# A nanobody against a cupin protein from Actinomycetota

The target is a cupin domain-containing protein from Actinomycetota, and the sequence shown may be just one domain of it.

Target sequence: MTFVEESPERLVMDVVWPRPGHRAAEHVHPSQEERWTVLEGRAAFAIGGVEHEAGPGETVVAPAGVRHLAWNPTDAPVRLRVELAPALRWRSFVERLFAGEDPVALLAEFADEVRRP

Starting nanobody: QVQLVESGGGLVQAGGSLRLSCAASGLSAELYLVGWFRQAPGKEREFVAAIDYDGSTDYADSVKGRFTISRDNSKNTQYLQMNSLKPEDTAVYYCAAVSNLLGFSTDEYHYWGQGTQVTVSS

Folding the sequences together gives this model.
Amino acid sequence: MTFVEESPERLVMDVVWPRPGHRAAEHVHPSQEERWTVLEGRAAFAIGGVEHEAGPGETVVAPAGVRHLAWNPTDAPVRLRVELAPALRWRSFVERLFAGEDPVALLAEFADEVRRP
Amino acid sequence: QVQLVESGGGLVQAGGSLRLSCAASGLSAELYLVGWFRQAPGKEREFVAAIDYDGSTDYADSVKGRFTISRDNSKNTQYLQMNSLKPEDTAVYYCAAVSNLLGFSTDEYHYWGQGTQVTVSS
């Protein structure tokens, strides 16, 4: 994962999902829009319970307050550009999650930015 | 504290079978992807198999059709059934776990067991 841009207005990061993914834990951002642009491969999304797939150059949007999840439905790597607007403390959440902090404790601490549905 | 404990490794003849187990503690099972990696002497660690809380599975091409991963969420334990073993399957097998909360962490496992040796003799 690589952070590409950070300002109060948005956080942009590039991620790679190297293997077929499992459906990630569904979540909602009460005050942030999330955008995924597929850079390589194909990705699958459920936005408000409606499923679809996207290929290179295509963008999928989860509006603020709408439950969502995303995964790699294929046997090939997926590269995505992910944007959160506004940024809030999202970089800190992501960095601490990847550092191995307990996701239950993180969800409680960041409840105004991310929740389980 | 997250702990992963492997068991079931050992010596087996080519064509034989082994079943590995990984017992996890300190995890909220629905927030983690769990899986197996292996490392042979002088080689890079490689992905073997993974299973999500809902039972969805993924396998490396080299083990498809021979290995089966399964998960008992009531015991917070996963299993790797290894059939039709070959000498090239000889490695230390590691149980691993990573948060699957946002989909961002699927390529970096944070928790690792100590490993269990699997040796396949010809």
């Amino acid at each position: 994962m690589t952070f590409v841009e950070e300002s109060p207005e948005r956080l942009v990061m590039d991620v790679v999902w190297p293997r077929p993914g499992h459906r990630a834990a569904e979540h909602v951002h009460p005050s942030q829009e999330e955008r995924w642009t597929v850079l390589e491969g194909r990705a699958a999304f459920a936005i408000g319970g409606v499923e679809h797939e996207a290929g290179p150059g295509e963008t999928v949007v989860a509006p603020a307050g709408v439950r969502h999840l995303a995964w790699n439905p294929t046997d090939a790597p997926v590269r995505l550009r992910v944007e959160l607007a506004p940024a809030l403390r999202w970089r800190s959440f992501v960095e601490r999650l990847f550092a191995g902090e307990d996701p239950v404790a993180l969800l409680a601490e960041f409840a105004d930015e991310v929740r389980r549905p | 504290q997250v702990q992963l404990v492997e068991s079931g490794g050992g010596l087996v003849q080519a064509g034989g079978s082994l079943r590995l187990s990984c017992a996890a503690s300190g995890l909220s099972a629905e927030l983690y992807l769990v899986g197996w990696f292996r490392q042979a002497p002088g080689k890079e660690r490689e992905f073997v198999a993974a299973i999500d809380y809902d039972g969805s599975t993924d396998y490396a091409d080299s083990v498809k059709g021979r290995f089966t991963i399964s998960r008992d969420n009531s015991k917070n334990t996963q299993y790797l059934q290894m059939n039709s073993l070959k000498p090239e399957d000889t490695a230390v097998y590691y149980c691993a776990a990573v948060s699957n909360l946002l989909g961002f962490s699927t390529d970096e496992y944070h928790y690792w067991g100590q490993g269990t040796q699997v040796t396949v003799s010809s």

The site includes a target loop around H22 and a helical surface bearing F93, L97, F98 and L107. Initially, the nanobody's CDR2 lies against the loop, CDR3 reaches the helices, and CDR1 touches both. Numbering is sequential along each chain, not by an antibody scheme, and every mutation is in the binder. All structures and binding outcomes here are computed; none is measured.

## CDR3 and its CDR1 neighbours

Problem: What does N100P/L101F/H110R in CDR3 do to the starting design?

Solution: It scores far below the start, with no reliable pose. Originally, binder N100 pairs backbones with target A25, binder L101 sits against target F93, L97 and L107, and binder H110 hydrogen-bonds to the backbone of target F98. Proline lacks a backbone NH and may disrupt the pairing, though the other mutations could contribute.

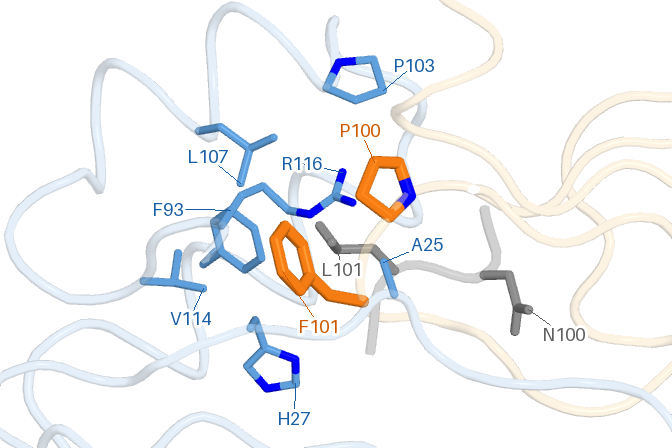
L101F and N100P near target A25, F93 and L107, with old side chains gray, new ones orange and target residues blue. Only one of the repeated predictions is pictured each time, with dashes for its possible hydrogen bonds; the text goes by what most predictions agree on, which may be fewer bonds.

Problem: How does G103V/T106P, further along CDR3, compare?

Solution: It is predicted to strengthen binding and becomes the best design so far. Both original residues only graze the target, whereas binder V103 rests on target W17 and binder P106 on target P18. Added nonpolar contact and a stiffer loop plausibly help.

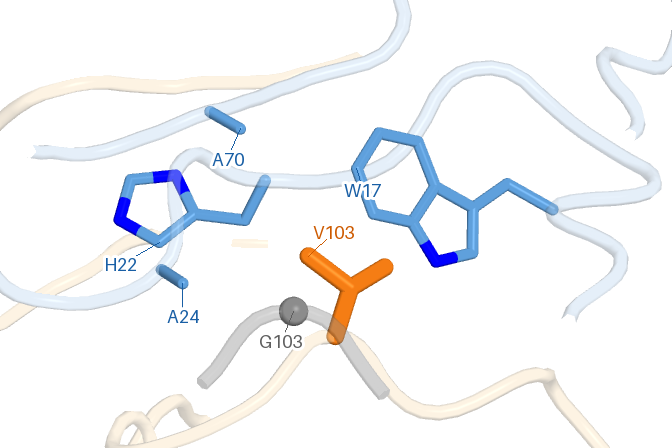
G103V beside target W17, H22, A24 and A70.

Problem: What follows from L33I/Y111I, in CDR1 and CDR3?

Solution: The modelled interaction gets much weaker. Binder I33 still touches target H22, but isoleucine cannot reproduce binder Y111's hydrogen bond to the backbone of target G100. The pose shifts and binder V103 leaves target W17, suggesting that an anchor is lost.

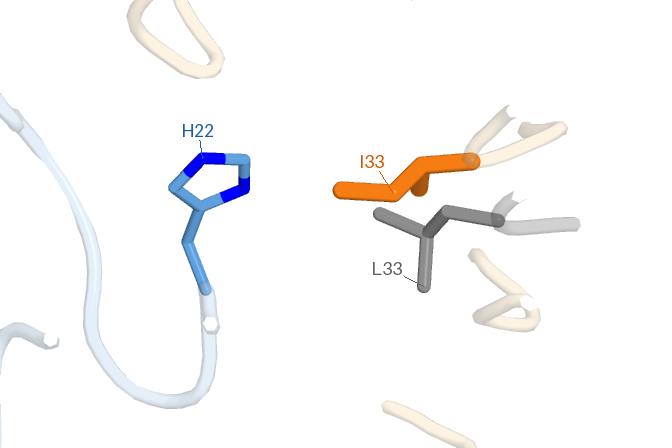
L33I next to target H22.

Problem: How do the hydrophobic swaps L33F/L101M fare?

Solution: They are inferior by the score. Binder F33 reaches target R23 as well as H22. Binder M101 keeps target L107 but trades L97 and P103 for R116. Compact leucine may fit that nonpolar surface better than flexible methionine.

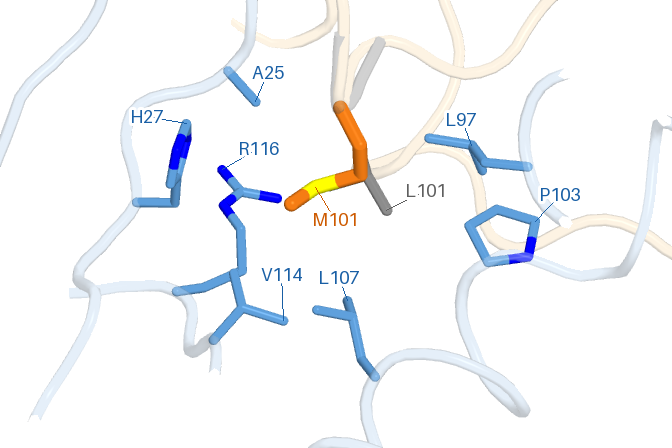
L101M among target L97, P103, L107 and R116.

## The target's H22 loop and the flanking surfaces

Problem: What happens with glutamines in CDR1 and CDR2, L33Q/S56Q?

Solution: The calculation disfavors them. Binder Q33 adds a hydrogen bond to the backbone of target G21, and binder Q56 reaches target R23, where serine had no lasting contact. CDR3, however, loses contacts with target L97, F98 and G100, which may outweigh those gains.

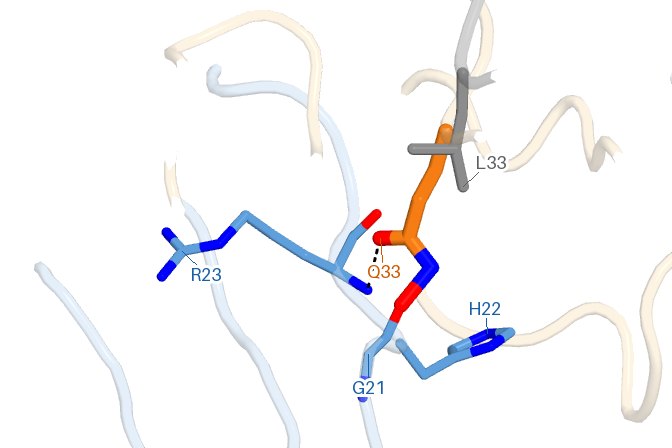
L33Q beside target G21, H22 and R23.

Problem: What about S28A/D58I, in the same two loops?

Solution: This mutant scores above the best design so far and replaces it. Binder position 28 only brushes target V104 either way. At binder position 58, aspartate touches target P20 and hydrogen-bonds to the G21 backbone; isoleucine gives up that bond but lies along P20, G21 and H22. Covering this stretch without burying a charge is the likelier source of the gain.

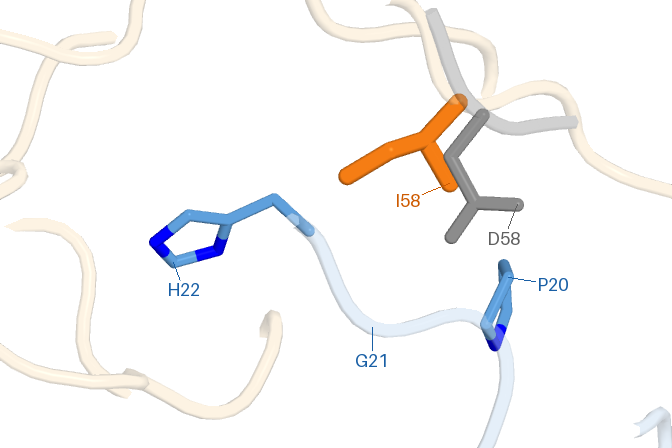
D58I against target P20, G21 and H22.

Problem: How does D52S/L101F, in CDR2 and CDR3, perform?

Solution: It is predicted to weaken binding greatly. Binder S52 meets target H22, where aspartate only skimmed R23. Binder F101 keeps target L97 and L107 and exchanges P103 for H27, F93 and V114, while binder L102 loses a backbone hydrogen bond to target H22. The ring may displace the loop, so broader contact need not mean better fit.

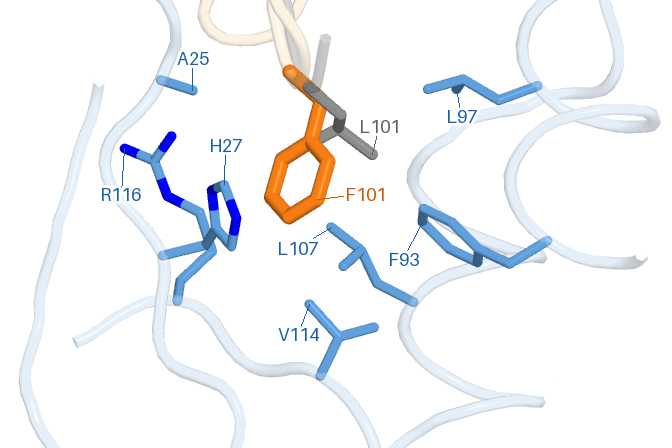
L101F among target H27, F93, L97, L107 and V114.

## The middle of CDR3

Problem: What does N100P/L101F/V103P do?

Solution: It is far inferior by the score, and no dependable pose emerges. The mutations affect the backbone pairing with target A25, the leucine on the target's helices and the valine on target W17. Two prolines may distort CDR3, but blame cannot be apportioned.

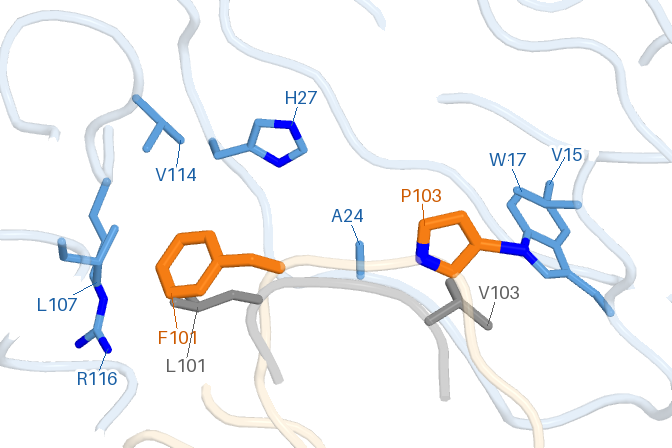
L101F and V103P near target W17, A24, H27 and L107.

Problem: Does I58M/V103I/F104L, all hydrophobic exchanges, change the prediction?

Solution: Yes, the modelled interaction becomes far weaker. Binder I103 spreads from target W17 to H22, R23, A24, A70 and W71, and gains a backbone hydrogen bond to W17. But binder M58 loses target P20 and G21, and binder L104 keeps target F98 while losing L97. Those losses, or crowding around the isoleucine, may explain it.

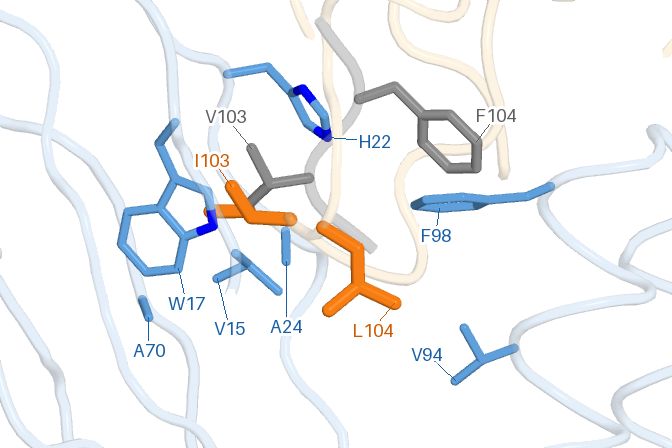
V103I and F104L with target W17, H22, A70 and F98.

Problem: Where does L31F/S99A/N100M land?

Solution: It scores far below the best design so far, without a trustworthy pose. Beforehand, binder L31 touches target P103, V104 and L107, binder S99 touches target L97, and binder N100 pairs with target A25. Methionine retains a backbone NH, so proline's missing NH cannot explain every setback involving this position.

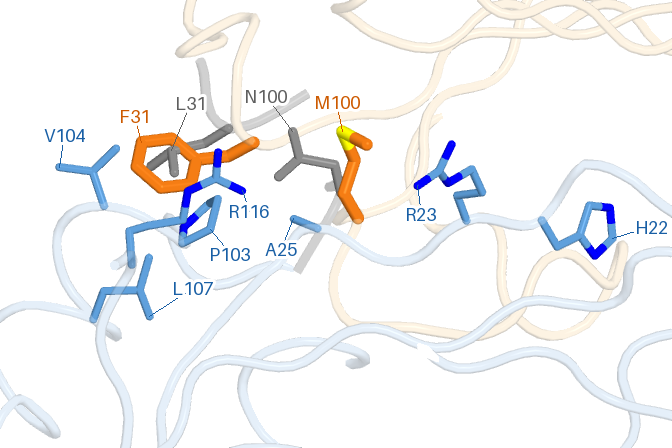
L31F and N100M near target A25, P103, V104 and L107.

## CDR2 and the far side of CDR3

Problem: What do the CDR2 mutations A50S/D52N bring?

Solution: The calculation favors them, and both are carried forward. Binder S50 hydrogen-bonds to target H22, where alanine had no consistent contact. Binder N52, replacing a loosely engaged aspartate, rests on target H22 and bonds to the R23 backbone; its amide can donate a hydrogen bond, which a carboxylate cannot. Binder S56 also bonds to target H22, completing a polar network that probably underlies the gain.

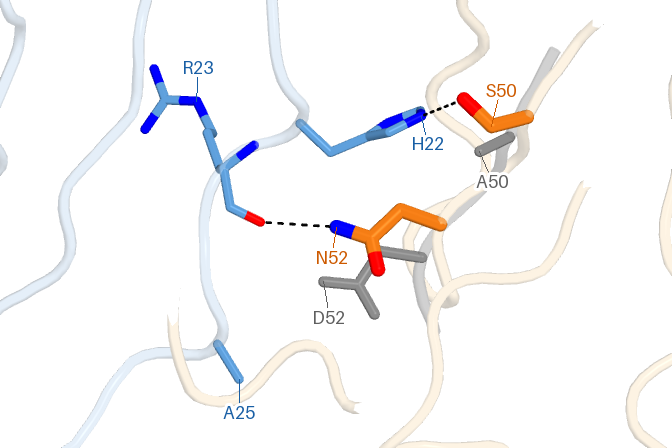
A50S and D52N around target H22, R23 and A25.

Problem: What is the effect of N52D/V103G/F104Y?

Solution: It is predicted to weaken binding. Binder D52 loses the bond to target R23, and binder G103 scarcely reaches target W17. Binder Y104 moves from target L97 and F98 toward M1, V15, W17 and V82, hydrogen-bonding to W90. Undoing parts of two earlier gains could suffice, so tyrosine itself remains unjudged.

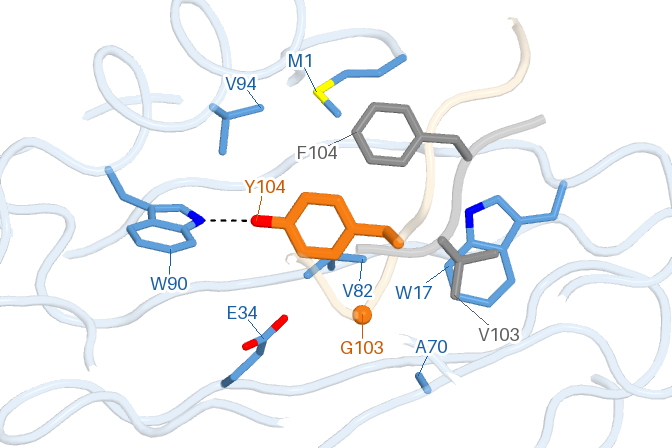
F104Y and V103G near target M1, W17, V82 and W90, with the old binder laid onto the new pose.

Problem: And what of F104Y/S105P/P106Y?

Solution: It is superior by the score and becomes the best design so far. Binder Y104 keeps target F98, though not L97. Binder position 105 moves from target P18 to V15 and F98, and position 106 from target R19 to F98. Binder N100 also gains a bond to the backbone of target R23. Gathering rings around an aromatic side chain plausibly helps, though no single mutation can claim the credit.

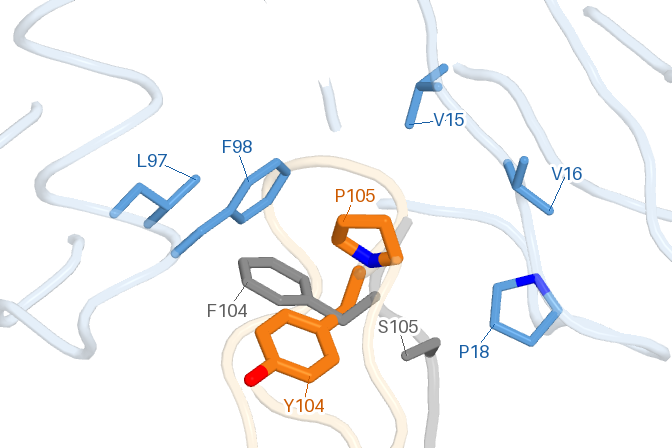
S105P and F104Y near target V15, P18, L97 and F98.

## Around target F98 and the edges of the site

Problem: How do the larger side chains of Y32W/L102F/Y111W fare?

Solution: They are strongly disfavored by the calculation. Binder W32 still touches target P103, and binder F102 adds target V94 to leucine's W90, L97 and F98. Binder W111 touches target G100 but loses tyrosine's hydrogen bond. That loss recalls Y111I, although excess bulk could also matter.

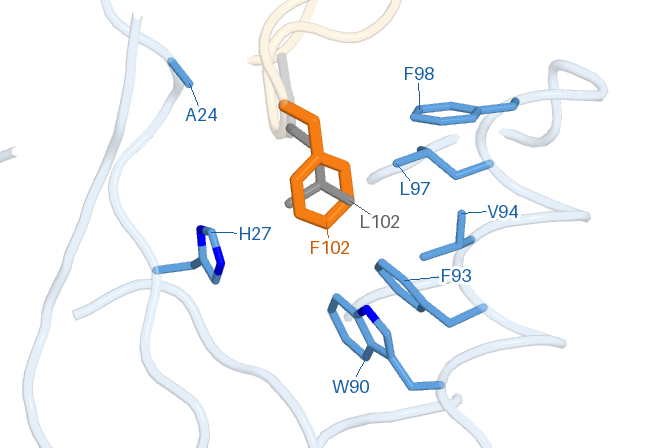
L102F among target W90, V94, L97 and F98.

Problem: What results from E30Y/P105L, in CDR1 and CDR3?

Solution: The mutant scores far below the best design so far. Binder Y30 leans on target R116, which glutamate by now hardly reaches. Binder L105 loses proline's contacts with target V15 and F98, and binder L102 and Y106 also leave target F98. Proline may hold the loop in shape there.

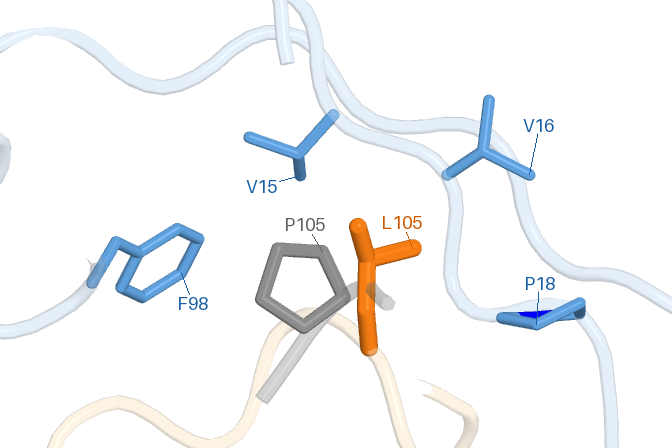
P105L near target V15, V16, P18 and F98.

Problem: What does N100I/V103G/P105D do to CDR3?

Solution: The modelled interaction gets much weaker. Binder I100 keeps the pairing with target A25 but loses the bond to R23. Binder G103 trades valine's packing on target W17 for a backbone hydrogen bond. Binder D105 loses target V15 and puts a charge against nonpolar F98, which binder L102 and Y106 again leave. Any of these could contribute.

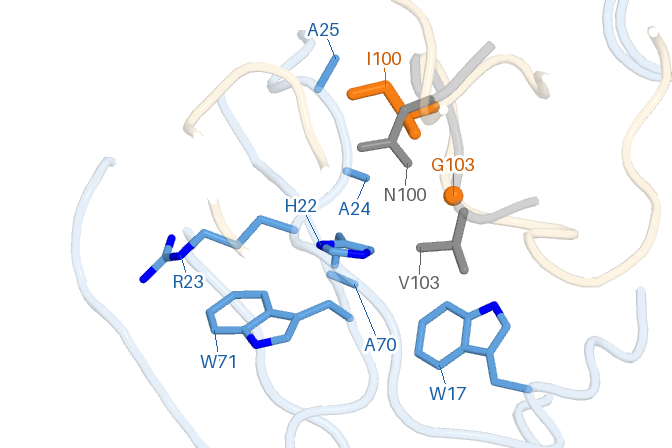
N100I and V103G near target W17, R23, A24 and A25.

## What this target asks of a binder

The best design overall carries S28A/A50S/D52N/D58I/G103V/F104Y/S105P/T106Y. It scores far above the start, and its interface is modelled with confidence.

Final nanobody: QVQLVESGGGLVQAGGSLRLSCAASGLAAELYLVGWFRQAPGKEREFVASINYDGSTIYADSVKGRFTISRDNSKNTQYLQMNSLKPEDTAVYYCAAVSNLLVYPYDEYHYWGQGTQVTVSS

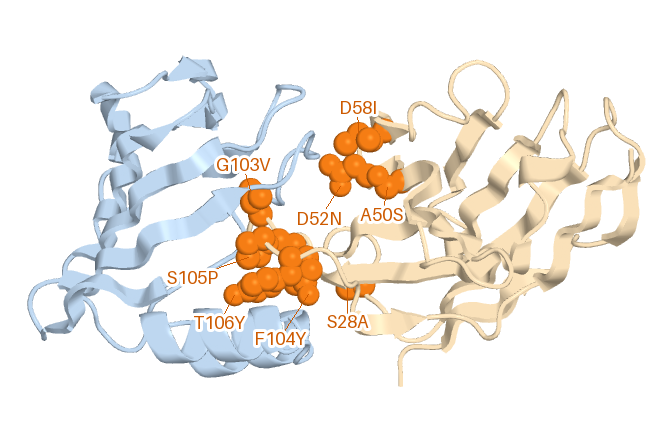
The final complex, target pale blue and binder pale orange, with side chains that differ from the start as orange spheres.

At the target's H22 loop, the predictions favor small, neutral hydrogen-bonding residues, binder S50, N52 and S56, flanked by nonpolar L33 and I58. They also favor binder N100, which bonds to the backbone at target R23 and A25.

On the hydrophobic surfaces, they favor leucines at binder positions 101 and 102 against the helices, binder V103 on target W17, and the rings of binder Y104, P105 and Y106 around target F98. Binder H110 and Y111 secure the edge through hydrogen bonds to the backbone at target F98 and G100.

The predictions argue against replacing binder L33, N100, P105 or Y111, against phenylalanine or methionine at binder position 101, and against trading binder V103 for glycine, proline or isoleucine. Since mutations come in groups, these are patterns rather than isolated effects. Throughout, well-fitted side chains and preserved hydrogen bonds appear to count for more than added bulk.